# Mutations in a minibinder against mitochondrial ribosomal protein uL11m

The binder covered a largely helical face of large ribosomal subunit protein uL11m from Dictyostelium discoideum, where a strip of hydrophobic side chains ran between charged residues and loops. The starting design, a 63-residue minibinder, laid both of its helices along this surface.

Target sequence: MTYISKKQAAKKVIVREKPILVRLKLIIGAGTASMTPPLGPNLGQYGINSIEFFNDFNTETKELFETGLALRVILWINVMKAFYFELQMPKISNLLKEYYKVECEAAKGGNVYIEKERLLKDCFKIAILLCTFNKAEKQWEQIEKKYLRITVLEILGTCRSCKIYVKKAENE

Starting binder sequence: MTYYEIRQELVEHLDDVIEEIVEESDEDEDLEELVDKIIEKADEFYDEIVEMFKENEKKKKKQ

In silico complex, binder last:
Amino acid sequence: MTYISKKQAAKKVIVREKPILVRLKLIIGAGTASMTPPLGPNLGQYGINSIEFFNDFNTETKELFETGLALRVILWINVMKAFYFELQMPKISNLLKEYYKVECEAAKGGNVYIEKERLLKDCFKIAILLCTFNKAEKQWEQIEKKYLRITVLEILGTCRSCKIYVKKAENE
Amino acid sequence: MTYYEIRQELVEHLDDVIEEIVEESDEDEDLEELVDKIIEKADEFYDEIVEMFKENEKKKKKQ
Repeated sequence: MTYISKKQAAKKVIVREKPILVRLKLIIGAGTASMTPPLGPNLGQYGINSIEFFNDFNTETKELFETGLALRVILWINVMKAFYFELQMPKISNLLKEYYKVECEAAKGGNVYIEKERLLKDCFKIAILLCTFNKAEKQWEQIEKKYLRITVLEILGTCRSCKIYVKKAENE
Repeated sequence: MTYYEIRQELVEHLDDVIEEIVEESDEDEDLEELVDKIIEKADEFYDEIVEMFKENEKKKKKQ
């Protein structure tokens, strides 16, 4: 699922008037783009206005997401060093690993056991993020009971695939 | 109000509902049953959240 803001969409038209030099795939926390390694040096080698990118990215993502949410970014740079970017929702498996990082490190052998209440809260939080990611009018229908249910159940299935299980009551 | 803030309002309401439903649940209720209960109990605030999204979208069109 891919998002592009109105500003970046306008820039896309202008940037695409010239040949594309490179397409970069980056992972950047919402609101946290800066000159610090590894992002600053990576962008500097392509000669773009990194400060403009940081300001655009941080401003746009702070309105949409929790600060620090790892977003997939597609950065398009043309031969004149002009750029635009698009955002992609991170993989559900990566979000789950981020939420349970401490539990994953403690549970050598790959299985992670999470309290039922916590697992449900995290699954609903992710499902709401997925249902509202694009902000198009159609995305508001995904908040309806039917679509939210389908999305939550899909995330629970991903938990099983990632070896994330509910703790049994006697183990609480 | 940002889309993030609207989303967080919904999440906060759901956290409360989830706590209540899990506390009242039987140990042998599966997760699918709990999900259905959570969504049904949360229904009363869905219209408010949808209106917040519509209002935020209208403000952005005027920009």

All structures were modelled, and every effect on binding reflects a computed assessment of the interface rather than a measurement. Each round mutated the best design so far, called the parent.

## Round 1

Mutating binder tyrosine 3 to arginine improved predicted binding. This position, at the start of helix 1, kept its backbone hydrogen bond with target Glu63 and its contact with Leu64. The long arginine also donated a hydrogen bond to the backbone of target Thr132, which may explain the gain. This design became the parent.

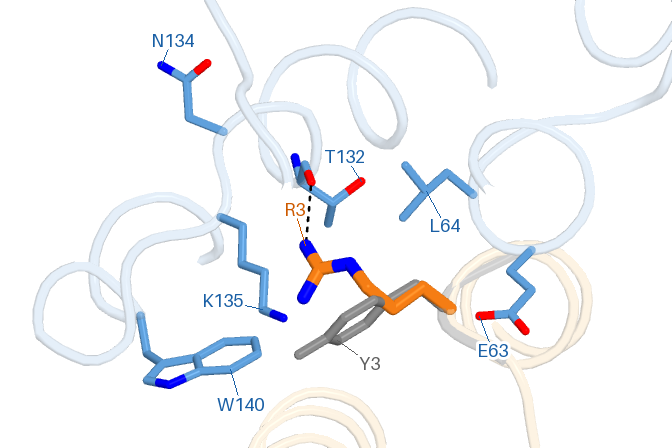
Binder tyrosine 3 (gray) to arginine (orange), with target residues including Glu63, Leu64 and Thr132 in blue. Only one of the repeated predictions is pictured each time, with dashes for its possible hydrogen bonds; the description keeps to bonds found in a majority of the models.

## Round 2

Valine 22 to arginine, in helix 1, gave a poorer predicted binder. Arginine turned valine's contact with target Glu117 into a salt bridge, but binder Ile18 lost target Phe124, and binder Arg3 lost its backbone bond to target Glu63. The new charge pair may not have repaid those losses.

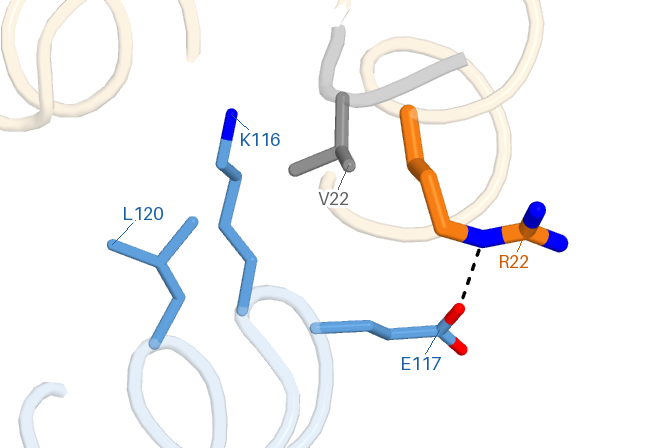
Binder valine 22 to arginine, beside target Lys116, Glu117 and Leu120.

## Round 3

Arginine 3 to methionine, valine 50 to arginine and phenylalanine 53 to methionine together left predicted binding unchanged. Met3 traded the bond to target Thr132 for contacts with Glu137 and Trp140. On binder helix 2, Arg50 reached target Glu141, and Met53 added target Glu137 and Lys138. Broader contact brought no net benefit, and the parent stayed.

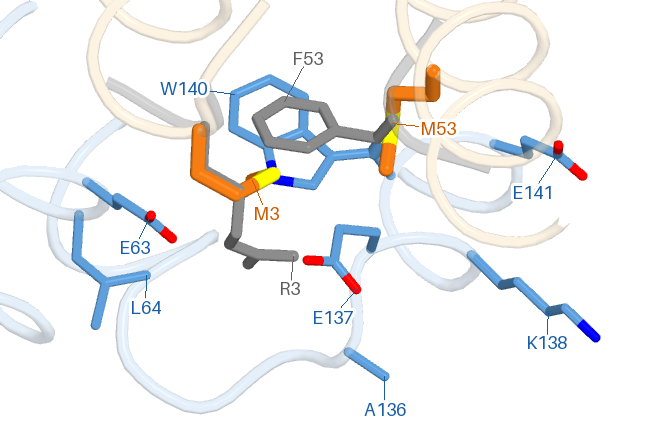
Binder arginine 3 and phenylalanine 53, each to methionine, near target Glu63, Leu64, Glu137 and Trp140.

## Round 4

With arginine 3 to methionine, isoleucine 39 to leucine and asparagine 56 to tyrosine, the design was expected to be a stronger binder. Tyr56 lay against target Glu63 and hydrogen-bonded to it, where asparagine had made no lasting contact. Leu39 kept target Phe124 and Arg149 but left Lys145 and Leu148, while Met3 gave up the bond to target Thr132. No mutation could be credited individually, and all three were carried forward.

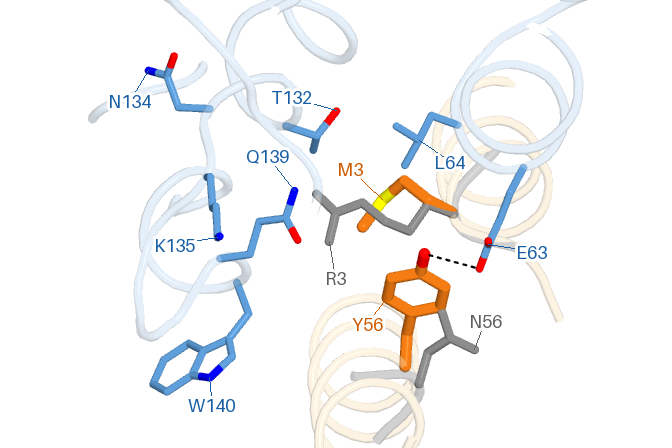
Binder arginine 3 to methionine and asparagine 56 to tyrosine, near target Glu63, Leu64 and Thr132.

## Round 5

Glutamate 32 to tryptophan, aspartate 43 to serine and tyrosine 46 to glutamate, all in helix 2, made a design equivalent by the score. Trp32 still met target Leu153 but could not keep the salt bridge to Arg149. Ser43 and Glu46 only grazed target Lys145, forfeiting a salt bridge and the tyrosine's contacts. Bonds gained by binder Thr2 and Arg7 may have compensated. The parent was retained.

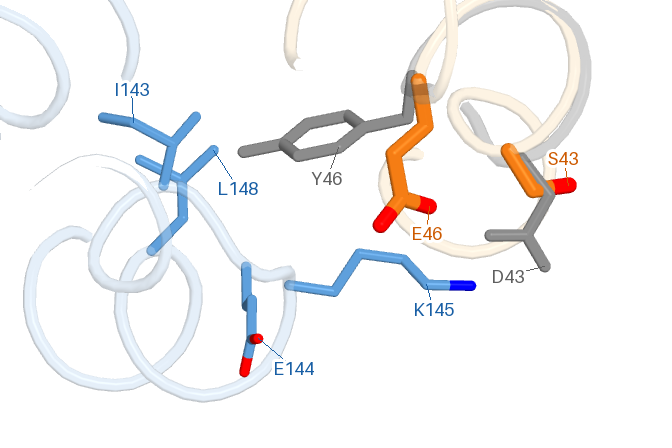
Binder tyrosine 46 to glutamate and aspartate 43 to serine, with target Ile143, Lys145 and Leu148.

## Round 6

Arginine 7 to leucine, tyrosine 46 to isoleucine and phenylalanine 53 to methionine had no clear effect on predicted binding. In helix 1, Leu7 lost arginine's hydrogen bonds to target Leu64 and Thr132 but stayed against Ile128. All three new side chains touched target Ile143, so hydrophobic packing possibly offset the lost polar contacts. None was kept.

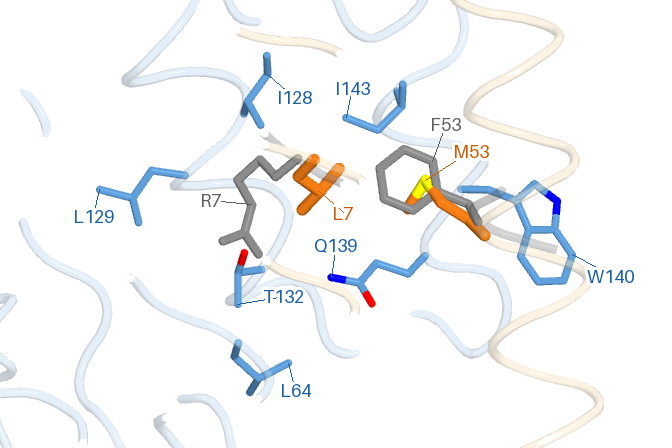
Binder arginine 7 to leucine and phenylalanine 53 to methionine, near target Ile128, Thr132, Trp140 and Ile143.

## Round 7

Combining aspartate 15 to tyrosine, aspartate 43 to tyrosine and lysine 54 to tryptophan left the design about as likely to bind, by the model. Tyr15 rested on target Lys121 as aspartate had. Tyr43 exchanged the salt bridge to target Lys145 for wider packing and a hydrogen bond to the Ile143 backbone, while position 54 lost target Trp140. These changes apparently balanced, and the parent stood.

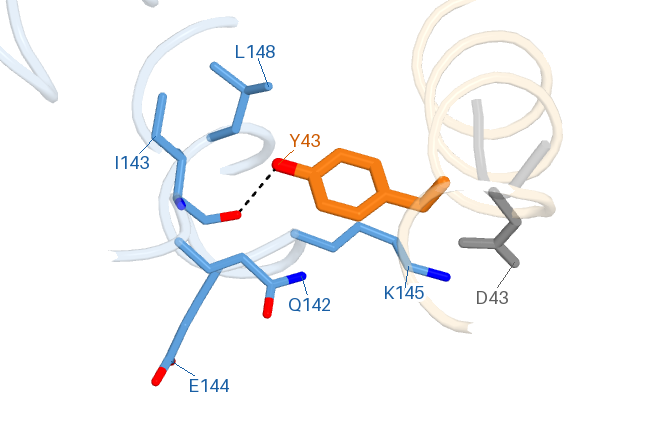
Binder aspartate 43 to tyrosine, with target Ile143, Glu144, Lys145 and Leu148.

## Round 8

Leucine 10 to valine, glutamate 27 to tyrosine and aspartate 43 to tryptophan reduced predicted binding. Val10 swapped target Ile143 for Trp140, and Tyr27, in the binder's connecting loop, made a backbone hydrogen bond to target Lys116. Trp43 lost the salt bridge and settled on target Lys145 and Leu148, both of which binder Tyr46 left. The bulky ring may have displaced its neighbour, though its effect was not isolated.

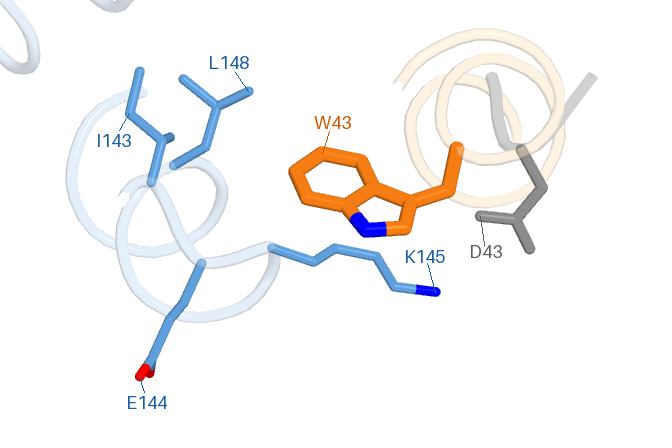
Binder aspartate 43 to tryptophan, with target Glu144, Lys145 and Leu148.

## Round 9

Lysine 61 to aspartate, at the end of helix 2, was inferior by the score. Lysine had only brushed target Lys6, whereas aspartate formed a salt bridge and a backbone hydrogen bond with it. However, binder Glu57 lost its hydrogen bonds to target Gln139 and Trp140, which may have been worth more.

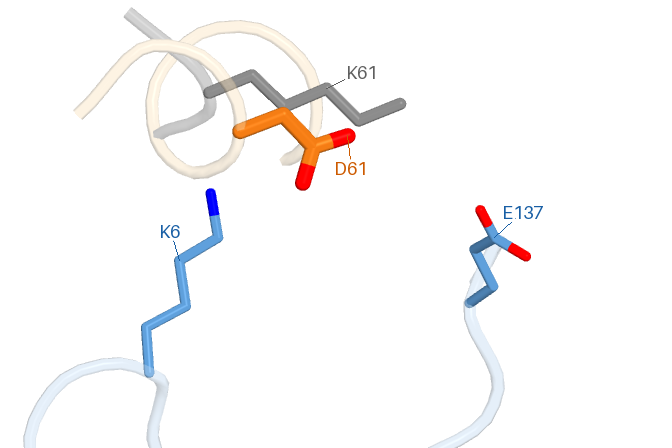
Binder lysine 61 to aspartate, with target Lys6 and Glu137.

## Round 10

After mutation of arginine 7 to tyrosine, predicted binding was essentially unchanged. Tyrosine lost target Leu64 and Leu129 and gained Cys131, while preserving the packing against Ile128 and a hydrogen bond to Thr132. A ring with a polar tip could apparently do much of arginine's work. The parent kept Arg7.

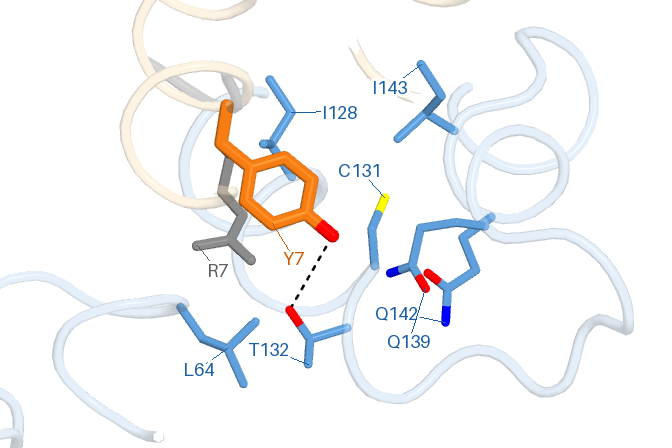
Binder arginine 7 to tyrosine, near target Leu64, Ile128, Cys131 and Thr132.

## Round 11

Valine 50 to arginine, this time alone, produced a better predicted binder. Valine had touched target Trp140, whereas the longer, positive arginine formed a salt bridge with Glu144, the likely source of the gain. In round 3, among different binder residues, it had made no such bridge. This design became the parent.

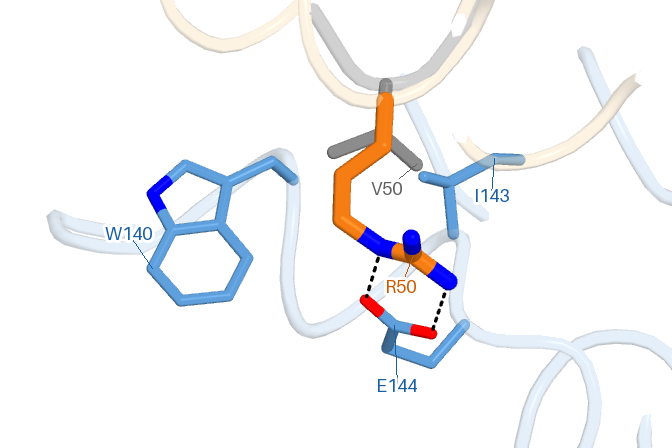
Binder valine 50 to arginine, with target Trp140, Ile143 and Glu144.

## Round 12

Tyrosine 46 to isoleucine matched the parent by the score and was not adopted. Isoleucine lacked the hydroxyl for bonding to the target Ile143 backbone, but nestled against Ile143, Glu144 and Leu148. Added hydrophobic contact, here and along binder helix 1, plausibly made up the difference.

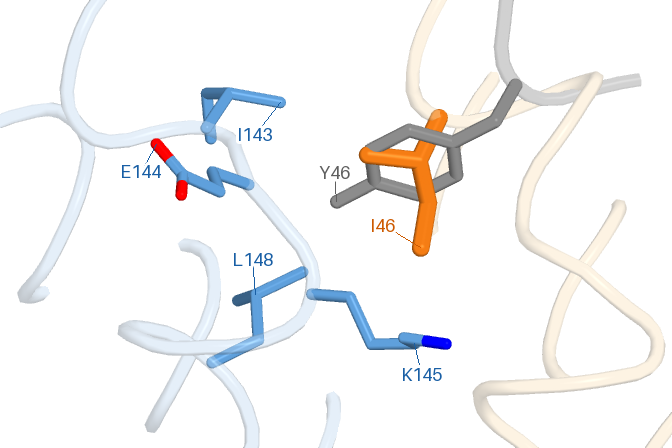
Binder tyrosine 46 to isoleucine, with target Ile143, Glu144, Lys145 and Leu148.

## Round 13

Valine 22 to isoleucine gave a comparable predicted binder. The slightly larger side chain kept target Lys116 and Glu117 and also reached Leu120, suggesting that there was room for it but little to gain. Valine was retained.

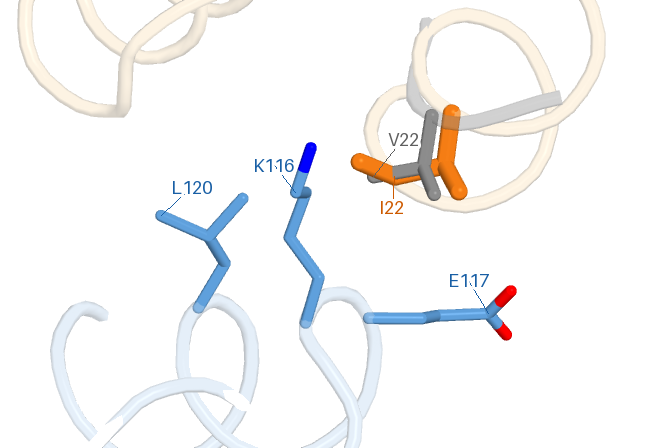
Binder valine 22 to isoleucine, beside target Lys116, Glu117 and Leu120.

## Round 14

Tyrosine 4 to lysine, arginine 7 to lysine and phenylalanine 53 to methionine yielded a design expected to be a weaker binder. Lys4 gained a bond to the backbone of target Phe65 but lost Glu66. Lys7 still bonded to target Thr132, yet lacked arginine's bonds to the Leu64 and Thr132 backbones, and Met53 no longer touched that threonine. A looser hold around it may have mattered, but no single mutation could be blamed.

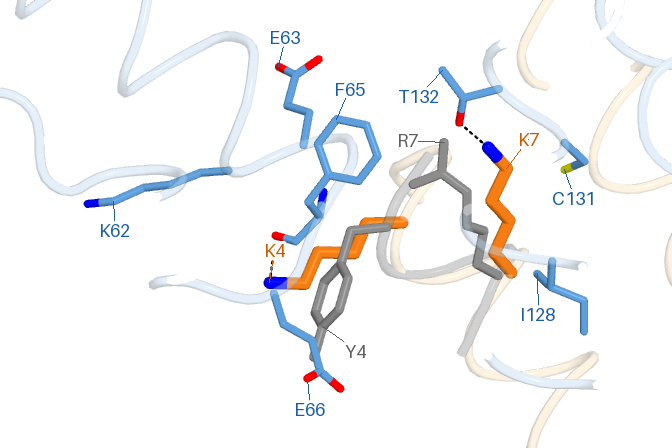
Binder tyrosine 4 and arginine 7, each to lysine, near target Glu63, Phe65, Ile128 and Thr132.

## Round 15

Arginine 7 to leucine alone made the design far less likely to bind, by the model. The binder could not be placed reliably, so its new contacts were unknown. Leucine could not supply arginine's hydrogen bonds to target Leu64 and Thr132, but it had been tolerated in round 6 alongside binder Ile46, Val50 and Met53. Its cost therefore seemed to depend on the surrounding residues.

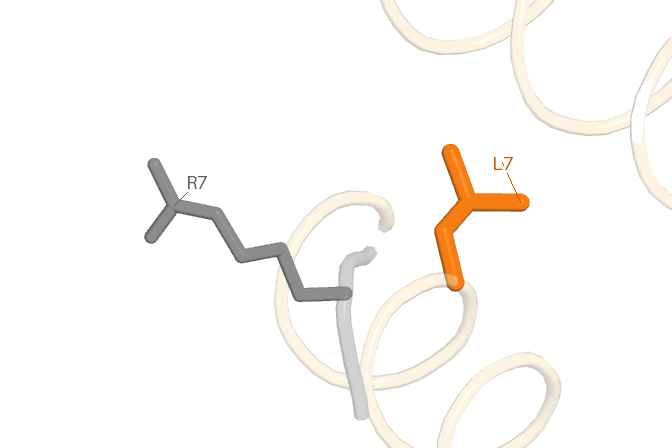
Binder arginine 7 to leucine, with the parent binder superimposed on the new pose.

## Round 16

With leucine 39 to glutamine, in helix 2, predicted binding was reduced. Leucine had sat against target Phe124, Lys145, Leu148 and Arg149, whereas glutamine made only glancing contacts. Its polar amide probably suited this largely hydrophobic patch poorly.

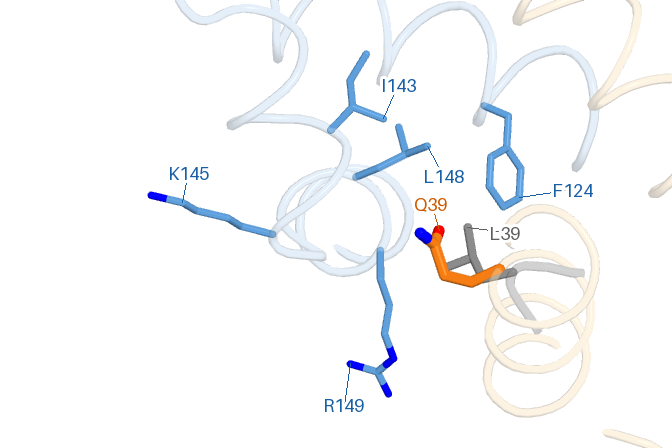
Binder leucine 39 to glutamine, with target Phe124, Lys145, Leu148 and Arg149.

## The final design and the target's preferences

The best design came from round 11 and was a far better predicted binder than the start, with a confidently modelled interface. It carried tyrosine 3 to methionine, isoleucine 39 to leucine, valine 50 to arginine and asparagine 56 to tyrosine, although Tyr56 no longer made a steady target contact.

Final binder sequence: MTMYEIRQELVEHLDDVIEEIVEESDEDEDLEELVDKILEKADEFYDEIREMFKEYEKKKKKQ

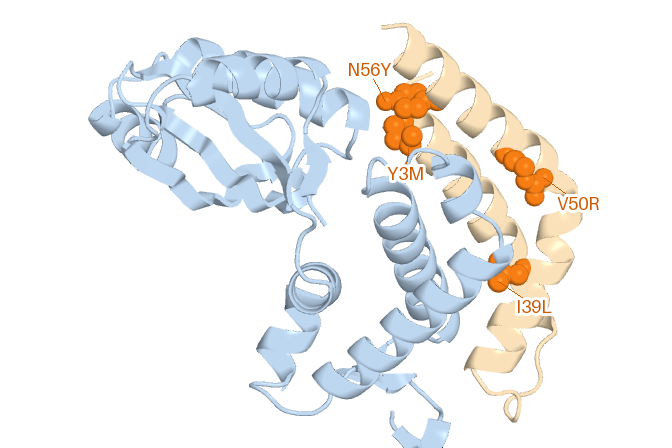
The final complex, with the target pale blue, the binder pale orange and side chains that differ from the start as orange spheres.

The predictions favored a hydrophobic centre, with binder Leu10, Ile18, Leu31, Leu34, Val35, Ile38 and Leu39 covering the strip around target Leu120, Phe124 and Ile128. At one end, binder Tyr4 held the target segment from Glu63 to Glu66, and binder Phe53 and Glu57 engaged the region around target Trp140. Binder position 7 was most dependable as arginine or tyrosine, which could both pack and hydrogen-bond. At the edge, the predictions favored arginine at binder position 50, opposite target Glu144, while positions 43 and 46 tolerated several replacements.

The predictions argued against a polar residue at binder position 39, leucine at position 7 without accompanying changes, and charges such as Arg22 or Asp61, whose new salt bridges came with the loss of established contacts elsewhere.